The target is an archease domain-containing protein from Bacteria candidate phyla: MKEAAGYDYFDVAADVGVKAWGPTLPEAFAQAGLGVFALMVEPASVDARESKEVSAQGESPETLLVNWLNECLYVHDIEGFVVSRIEFPVFEAQRLHSLLWGEDLDPARHRVGTVVKAATLHELRIGRADRGWEVRVILDI

The starting binder is a nanobody, numbered sequentially along its chain: QLQLVESGGGLVQAGGSMRLSCAASRNIENYDLGWHRQAPGKQRELVAKIMDWVTIYADSVKGRFTISRDNTKNTVYLQMNSLKVEDTAVYYCAAARGLKARTYWGQGTQVTVSS

A model of the two together, with the target as the first chain:
Amino acid sequence: MKEAAGYDYFDVAADVGVKAWGPTLPEAFAQAGLGVFALMVEPASVDARESKEVSAQGESPETLLVNWLNECLYVHDIEGFVVSRIEFPVFEAQRLHSLLWGEDLDPARHRVGTVVKAATLHELRIGRADRGWEVRVILDI
Amino acid sequence: QLQLVESGGGLVQAGGSMRLSCAASRNIENYDLGWHRQAPGKQRELVAKIMDWVTIYADSVKGRFTISRDNTKNTVYLQMNSLKVEDTAVYYCAAARGLKARTYWGQGTQVTVSS
């Protein structure tokens, strides 16, 4: 039985894709973000101790998703932050504000995995599905 | 150089099960590991991949096949259940040490599923 919201991966030649879903579009976005982070750091090791705000804009749901994911990657790469839970205090057609819950990367506690360089617009899909929304995003790894 | 040797292939009836093994010549802990297959006249395709705690499956095998590894034995496995005739192929073990690294391949093992 498939969860009401979640993520999974698919193979794309030398890269990896994330397939994410949820009953609402913000929940599908949150699962896409969690799927990206779960490639980079083992999720079970990350405690939701602190939050960081990430905002994004986009003229379409597709550009909104990709711009937001790339801002999340910036926070991970530059500020050394790892994420286990995502909330959206604001989610509108062309802008969003998210809270990324997690903690600073600690090499003694966190297992690091795949490096994700970027989320891409290549073959990106957002659409309605049986139980809400589904997104597919290809990552440059 | 990393060497990979597959075993466990053979003939099986449709609906049956089979487990493939791939023994590596050295420690595989830091490798991405996978199984690919090639049916006659077709391109080699990914069956399953394991990258640390993340597993990826081809849609055609999801729910039926399970990839796993035992780092203490330097071995990667493919458990194949509910086998179908279209699963007939040569199965290859693959290992790569990160992004865009060289992929090491085994010589392959034949799996034949009869109806």
């Amino acid at each position: 039985m498939k969860e009401a919201a979640g993520y999974d991966y698919f193979d794309v030649a030398a890269d990896v894709g994330v397939k994410a879903w949820g009953p609402t579009l913000p929940e599908a976005f949150a699962q896409a973000g969690l799927g990206v982070f779960a490639l980079m750091v083992e999720p079970a090791s990350v405690d939701a101790r602190e939050s960081k705000e990430v905002s994004a804009q986009g003229e379409s749901p597709e550009t909104l998703l990709v711009n937001w994911l790339n801002e999340c990657l910036y926070v991970h790469d530059i500020e050394g932050f790892v994420v286990s839970r995502i909330e959206f205090p604001v989610f509108e057609a062309q802008r969003l504000h998210s809270l990324l819950w997690g903690e600073d990367l600690d090499p003694a506690r966190h297992r690091v995995g795949t490096v994700v360089k970027a989320a891409t617009l290549h073959e990106l899909r957002i659409g309605r599905a049986d139980r809400g929304w589904e997104v597919r995003v290809i990552l440059d790894i | 150089q990393l060497q990979l040797v597959e075993s466990g292939g053979g003939l099986v009836q449709a609906g049956g099960s089979m487990r493939l093994s791939c023994a590596a010549s050295r420690n595989i802990e830091n490798y991405d590991l996978g199984w690919h297959r090639q049916a006659p006249g077709k391109q080699r395709e990914l069956v399953a991949k394991i990258m640390d705690w993340v597993t990826i499956y081809a849609d055609s095998v999801k729910g039926r096949f399970t990839i796993s590894r035992d780092n203490t034995k330097n071995t990667v496995y493919l458990q194949m259940n509910s086998l179908k005739v279209e699963d007939t192929a040569v199965y290859y073990c693959a290992a790569a040490r990160g992004l865009k690294a060289r992929t090491y391949w085994g010589q392959g093992t034949q799996v034949t599923v009869s109806s």

All structures and binding effects here are computed, and only experiments could confirm them.

Our first variant makes two binder edits, Ile56Tyr and Leu99Ile. Ile56, in CDR2, rests against target Tyr9, Phe10 and Val16, while Leu99, in CDR3, touches target Ile141. The predicted effect is strongly negative. No reliable binding position emerges, so we can only suspect that tyrosine's bulk or isoleucine's branching fits poorly. The starting design remains the parent sequence, the best so far and the one we edit next.

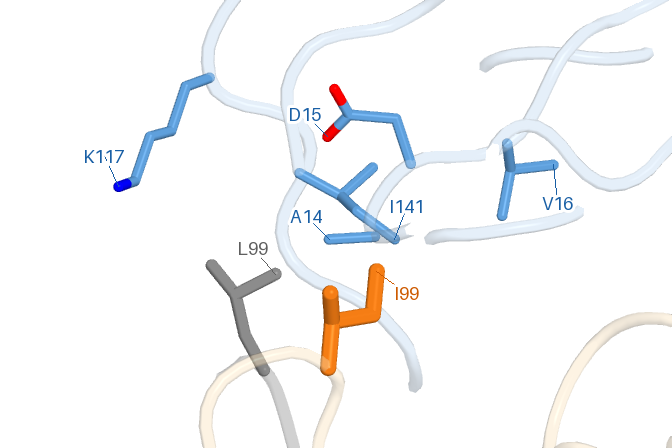
Leu99Ile overlaid on the parent pose near target Ala14 and Ile141, with the old side chain gray, the new one orange and target residues blue. Each close-up shows one of several predicted models, with close polar atoms joined by dashes; only those that persist from model to model count as bonds in the text.

Next come Gly98Ser and Thr103Ala, at CDR3 positions with no lasting target contact. This variant is predicted to bind more tightly, and both edits carry forward. Neither new residue engages the target either, so the contacts don't explain the gain, though replacing a flexible glycine might steady the loop.

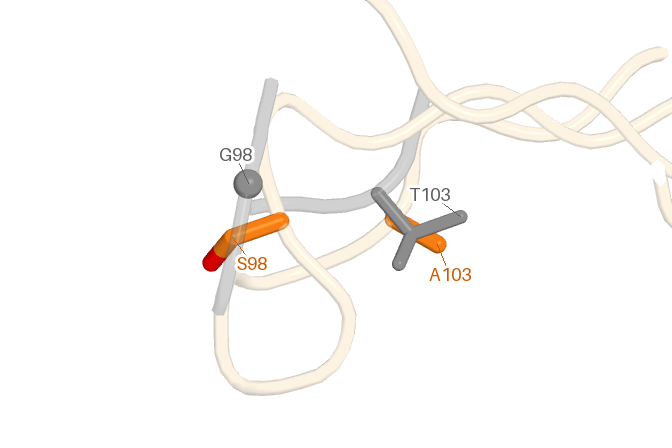
Gly98Ser and Thr103Ala, with no target residue near enough to draw.

Now consider Trp53Asn with Val54Ile, in CDR2. Trp53 hydrogen-bonds to the backbone of target Ala38 and lies against two target stretches, Met40 to Pro43 and Arg111 to Gly113. Val54 touches target Tyr9 and Leu39. The modelled interface deteriorates sharply, and we keep neither edit. The binder finds no convincing placement, plausibly because asparagine cannot cover the surface that tryptophan's rings did.

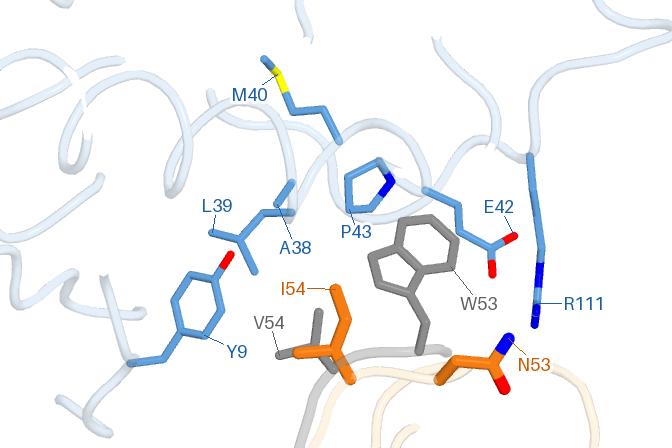
Trp53Asn and Val54Ile overlaid on the parent pose near target Tyr9, Ala38 and Arg111.

Asp52Glu and Ile56Glu alter a CDR2 salt bridge to target Arg111 and the packing against target Tyr9 and Phe10. Together they are predicted to diminish binding greatly, so the parent sequence stands. There is no dependable pose to inspect, but putting a charge against aromatic rings is a likely cost.

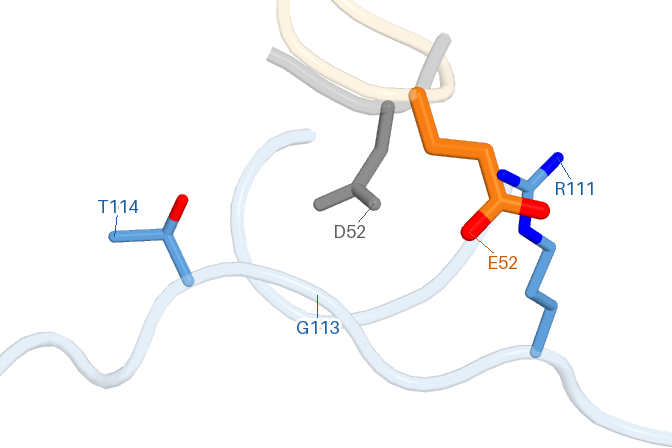
Asp52Glu overlaid on the parent pose near target Arg111, Gly113 and Thr114.

With Asp52Asn and Trp53Val, we change that same salt bridge and the tryptophan beside target Ala38. The predicted effect is heavily negative, and both edits are dropped. The binder's position becomes uncertain, perhaps because asparagine lacks the charge and valine offers neither a broad ring nor a side-chain hydrogen bond.

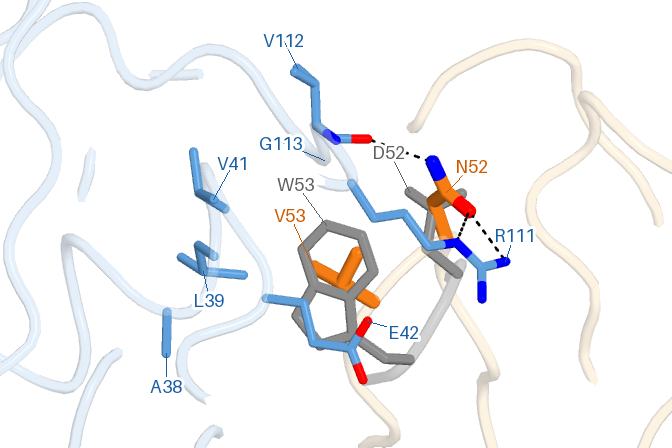
Trp53Val and Asp52Asn beside target Ala38, Val41 and Arg111.

The next variant combines Asp52Phe, again at the partner of target Arg111, with Arg97Leu, at a CDR3 residue without a persistent contact. It is predicted to boost binding and becomes the parent sequence. Phe52 gives up the salt bridge and lies against target Gly113, binder Met51 gains contact with target Val16, and Leu97 stays unengaged. Glycine leaves backbone exposed, which may suit a flat ring, although either edit could be responsible.

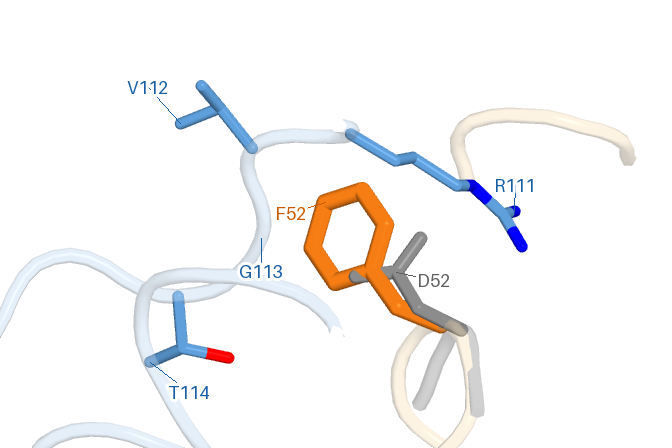
Asp52Phe beside target Arg111, Val112, Gly113 and Thr114.

Then we have Trp53Tyr and Lys100Trp. Trp53 still spans its two target stretches, and Lys100, in CDR3, now forms a salt bridge with target Asp140. This variant is predicted to bind far more weakly and is set aside. No clear pose results; a smaller ring at 53 and a lost charge at 100 could both contribute.

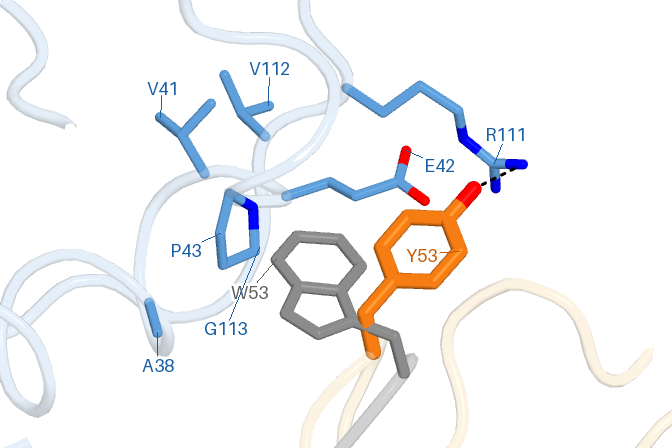
Trp53Tyr among target Ala38, Glu42 and Arg111.

What about Phe52Tyr with Trp53Gln, replacing two rings that both touch target Gly113? The modelled interface deteriorates badly, leaving the parent sequence in place. Without a trustworthy pose, the loss of tryptophan's broad surface is a likelier suspect than the added hydroxyl, but we cannot separate them.

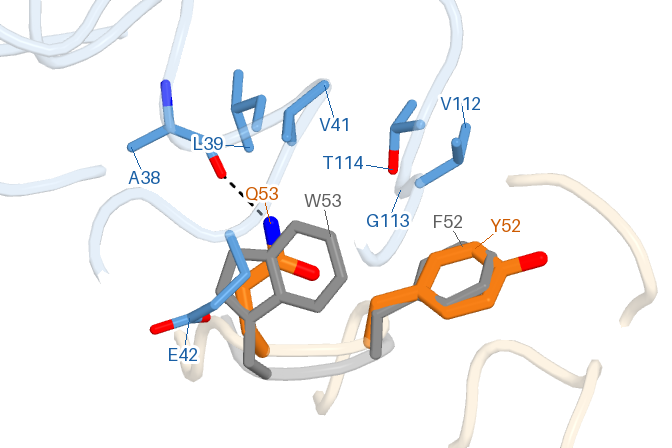
Trp53Gln and Phe52Tyr near target Ala38, Gly113 and Thr114.

Phe52Arg and Trp53Phe change the same two rings along the target's Arg111 to Gly113 loop. The pair is predicted to diminish binding severely and is not kept. Arg52 hydrogen-bonds to the backbone of target Val112, but brings its positive charge close to target Arg111. Phe53 retains much of the packing, yet loses target Met40, Pro43 and the bond to Ala38. Binder Ile56 also loses a contact with target Asp11. Repulsion and a less complete fit probably add up.

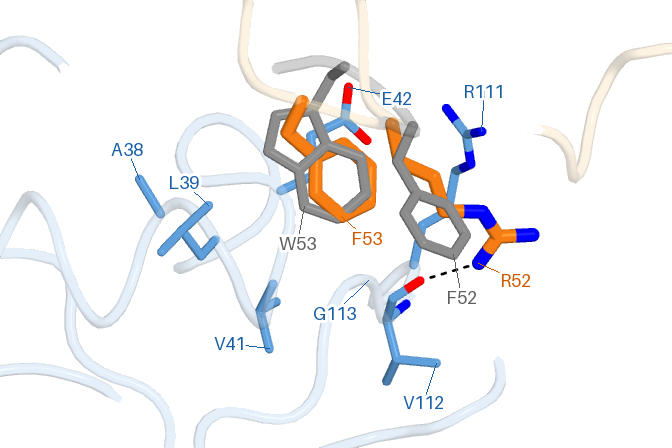
Trp53Phe and Phe52Arg beside target Ala38, Arg111 and Val112.

We turn to Asp32Tyr and Val54Ile. Asp32, in CDR1, has no stable target partner, and Val54 touches target Tyr9 and Leu39. The predicted effect is positive, and both edits join the parent sequence. Tyr32 packs against target Thr114 and hydrogen-bonds to it, while binder Met51 shifts from target Val16 to that same threonine. Ile54 keeps only Tyr9. Tyrosine's longer reach is an appealing explanation, though it isn't tested alone. Isoleucine is evidently tolerated here, which points toward Trp53Asn as the trouble in their earlier pairing.

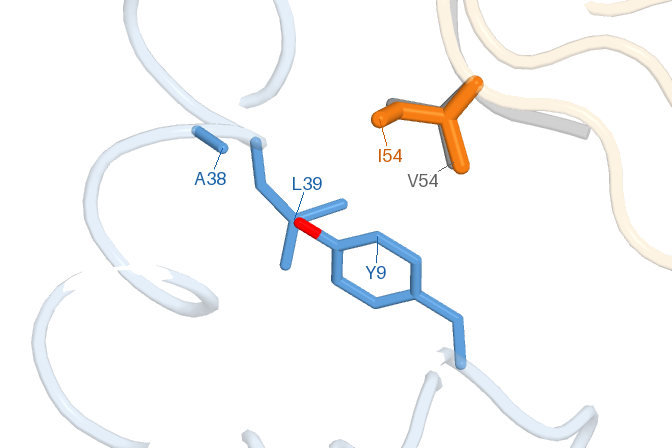
Val54Ile near target Tyr9, Ala38 and Leu39.

Tyr32Ser and Trp53Tyr edit that new partner of target Thr114 and the tryptophan bonded to target Ala38. The variant is predicted to bind much more weakly, so we discard it. Ser32 makes no sustained contact, and binder Met51 regains target Val16. Tyr53 hydrogen-bonds to the backbone of target Ala38, Leu39, Val41 and Glu42, but no longer touches Met40, Pro43 or Val112. Those added bonds apparently cannot repay what the two positions lose.

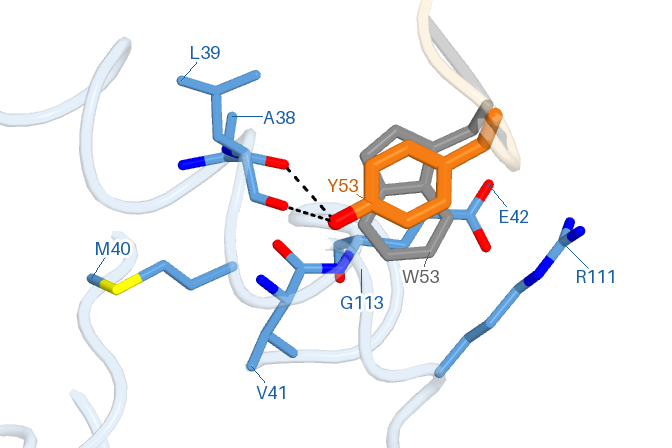
Trp53Tyr beside target Ala38, Leu39, Val41 and Glu42.

In Phe52Trp with Trp53Asp, the edits fall on the ring over target Gly113 and its neighbour spanning both target stretches. The modelled interface deteriorates markedly, and neither edit stays. No settled pose appears. Presumably a tryptophan one position earlier is no substitute, and aspartate may be unwelcome near target Glu42.

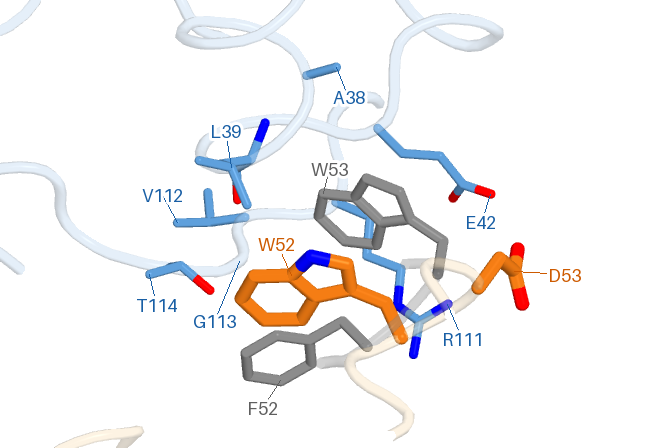
Phe52Trp and Trp53Asp overlaid on the parent pose near target Glu42, Arg111 and Gly113.

Take Phe52Arg with Ile54Phe, where the old residues touch target Gly113 and Tyr9 respectively. The predicted effect is strongly negative, and the parent sequence is unchanged. Arg52 again sits near the like charge of target Arg111, while Phe54 reaches target Tyr9 and Leu39. Target Thr114 loses its hydrogen bond from binder Tyr32 and its packing with Met51, though it gains binder Leu99. Charge repulsion, or a bulkier residue 54 shifting the loop, could be to blame.

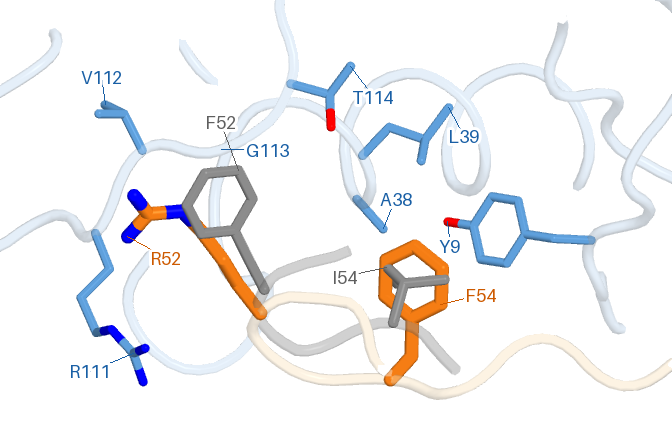
Ile54Phe and Phe52Arg near target Tyr9, Leu39 and Arg111.

Another variant pairs Trp53Tyr with Lys100Leu. Trp53 has its usual contacts. Lys100 by now touches target Ala14, forms salt bridges with Asp15 and Asp140, and hydrogen-bonds to the backbone of Ile141. These edits are predicted to diminish binding greatly and are left behind. Tyr53 again trades packing for backbone bonds, and Leu100 only grazes target Ala14. Binder Tyr32 loses its hydrogen bond and Leu99 its contact with target Asp15, although Ile54 picks up target Leu39. Leaving the acidic patch without a positive partner is probably part of the cost.

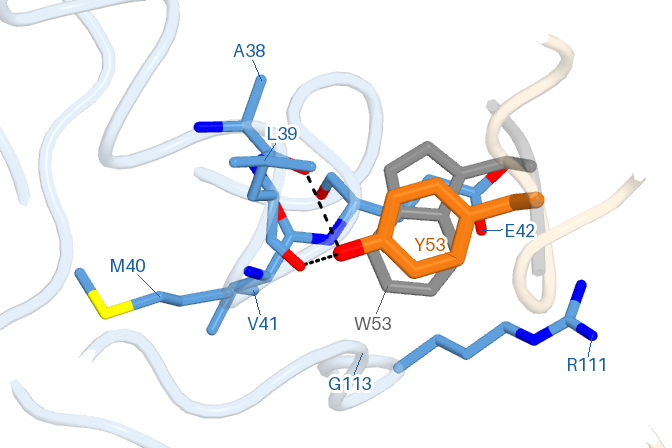
Trp53Tyr with target Ala38 to Glu42, Arg111 and Gly113.

Now for Ile56Pro and Leu99Ile. Ile56 lies against target Tyr9 and Phe10, and Leu99 against target Ala14, Asp15 and Ile141. This variant is predicted to bind far more weakly and is not adopted. Pro56 makes no regular contact and Ile99 retains only target Ile141, while binder Ile54 gains target Leu39. Thinner packing at both edited sites is the likely reason, and proline may also distort the backbone.

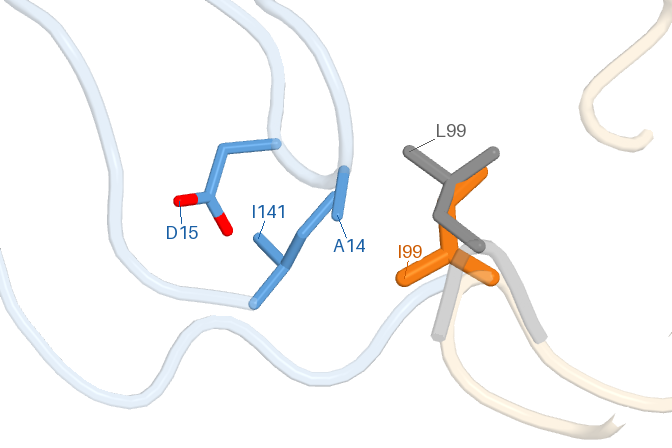
Leu99Ile beside target Ala14, Asp15 and Ile141.

The best design overall carries Asp32Tyr, Asp52Phe, Val54Ile, Arg97Leu, Gly98Ser and Thr103Ala. It is predicted to bind far more tightly than the start, with moderate confidence in its modelled interface.

Its sequence is: QLQLVESGGGLVQAGGSMRLSCAASRNIENYYLGWHRQAPGKQRELVAKIMFWITIYADSVKGRFTISRDNTKNTVYLQMNSLKVEDTAVYYCAAALSLKARAYWGQGTQVTVSS

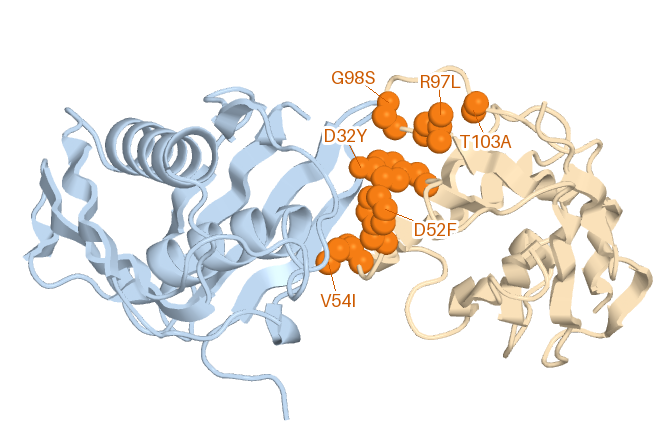
The final complex, with the target pale blue, the binder pale orange and side chains that differ from the start as orange spheres.

So what does this target want from a binder? The predictions favor Trp53 above all, a broad ring that spans two target stretches and donates a hydrogen bond to the backbone. Every variant replacing it fares much worse, though each carries a second edit. Around it, they favor Phe52 over target Gly113, Tyr32 reaching target Thr114, and branched hydrophobic residues at 54 and 56 against target Tyr9 and Phe10. In CDR3, they favor Leu99 against target Ala14 and Ile141, and Lys100 paired with target Asp15 and Asp140. Binder Lys49 and Lys62, never edited, add salt bridges to target Asp11 and Asp8. With the same caution about paired edits, the predictions argue against shrinking residue 53, placing arginine beside target Arg111, putting tyrosine, glutamate or proline at 56, and removing the positive charge at 100.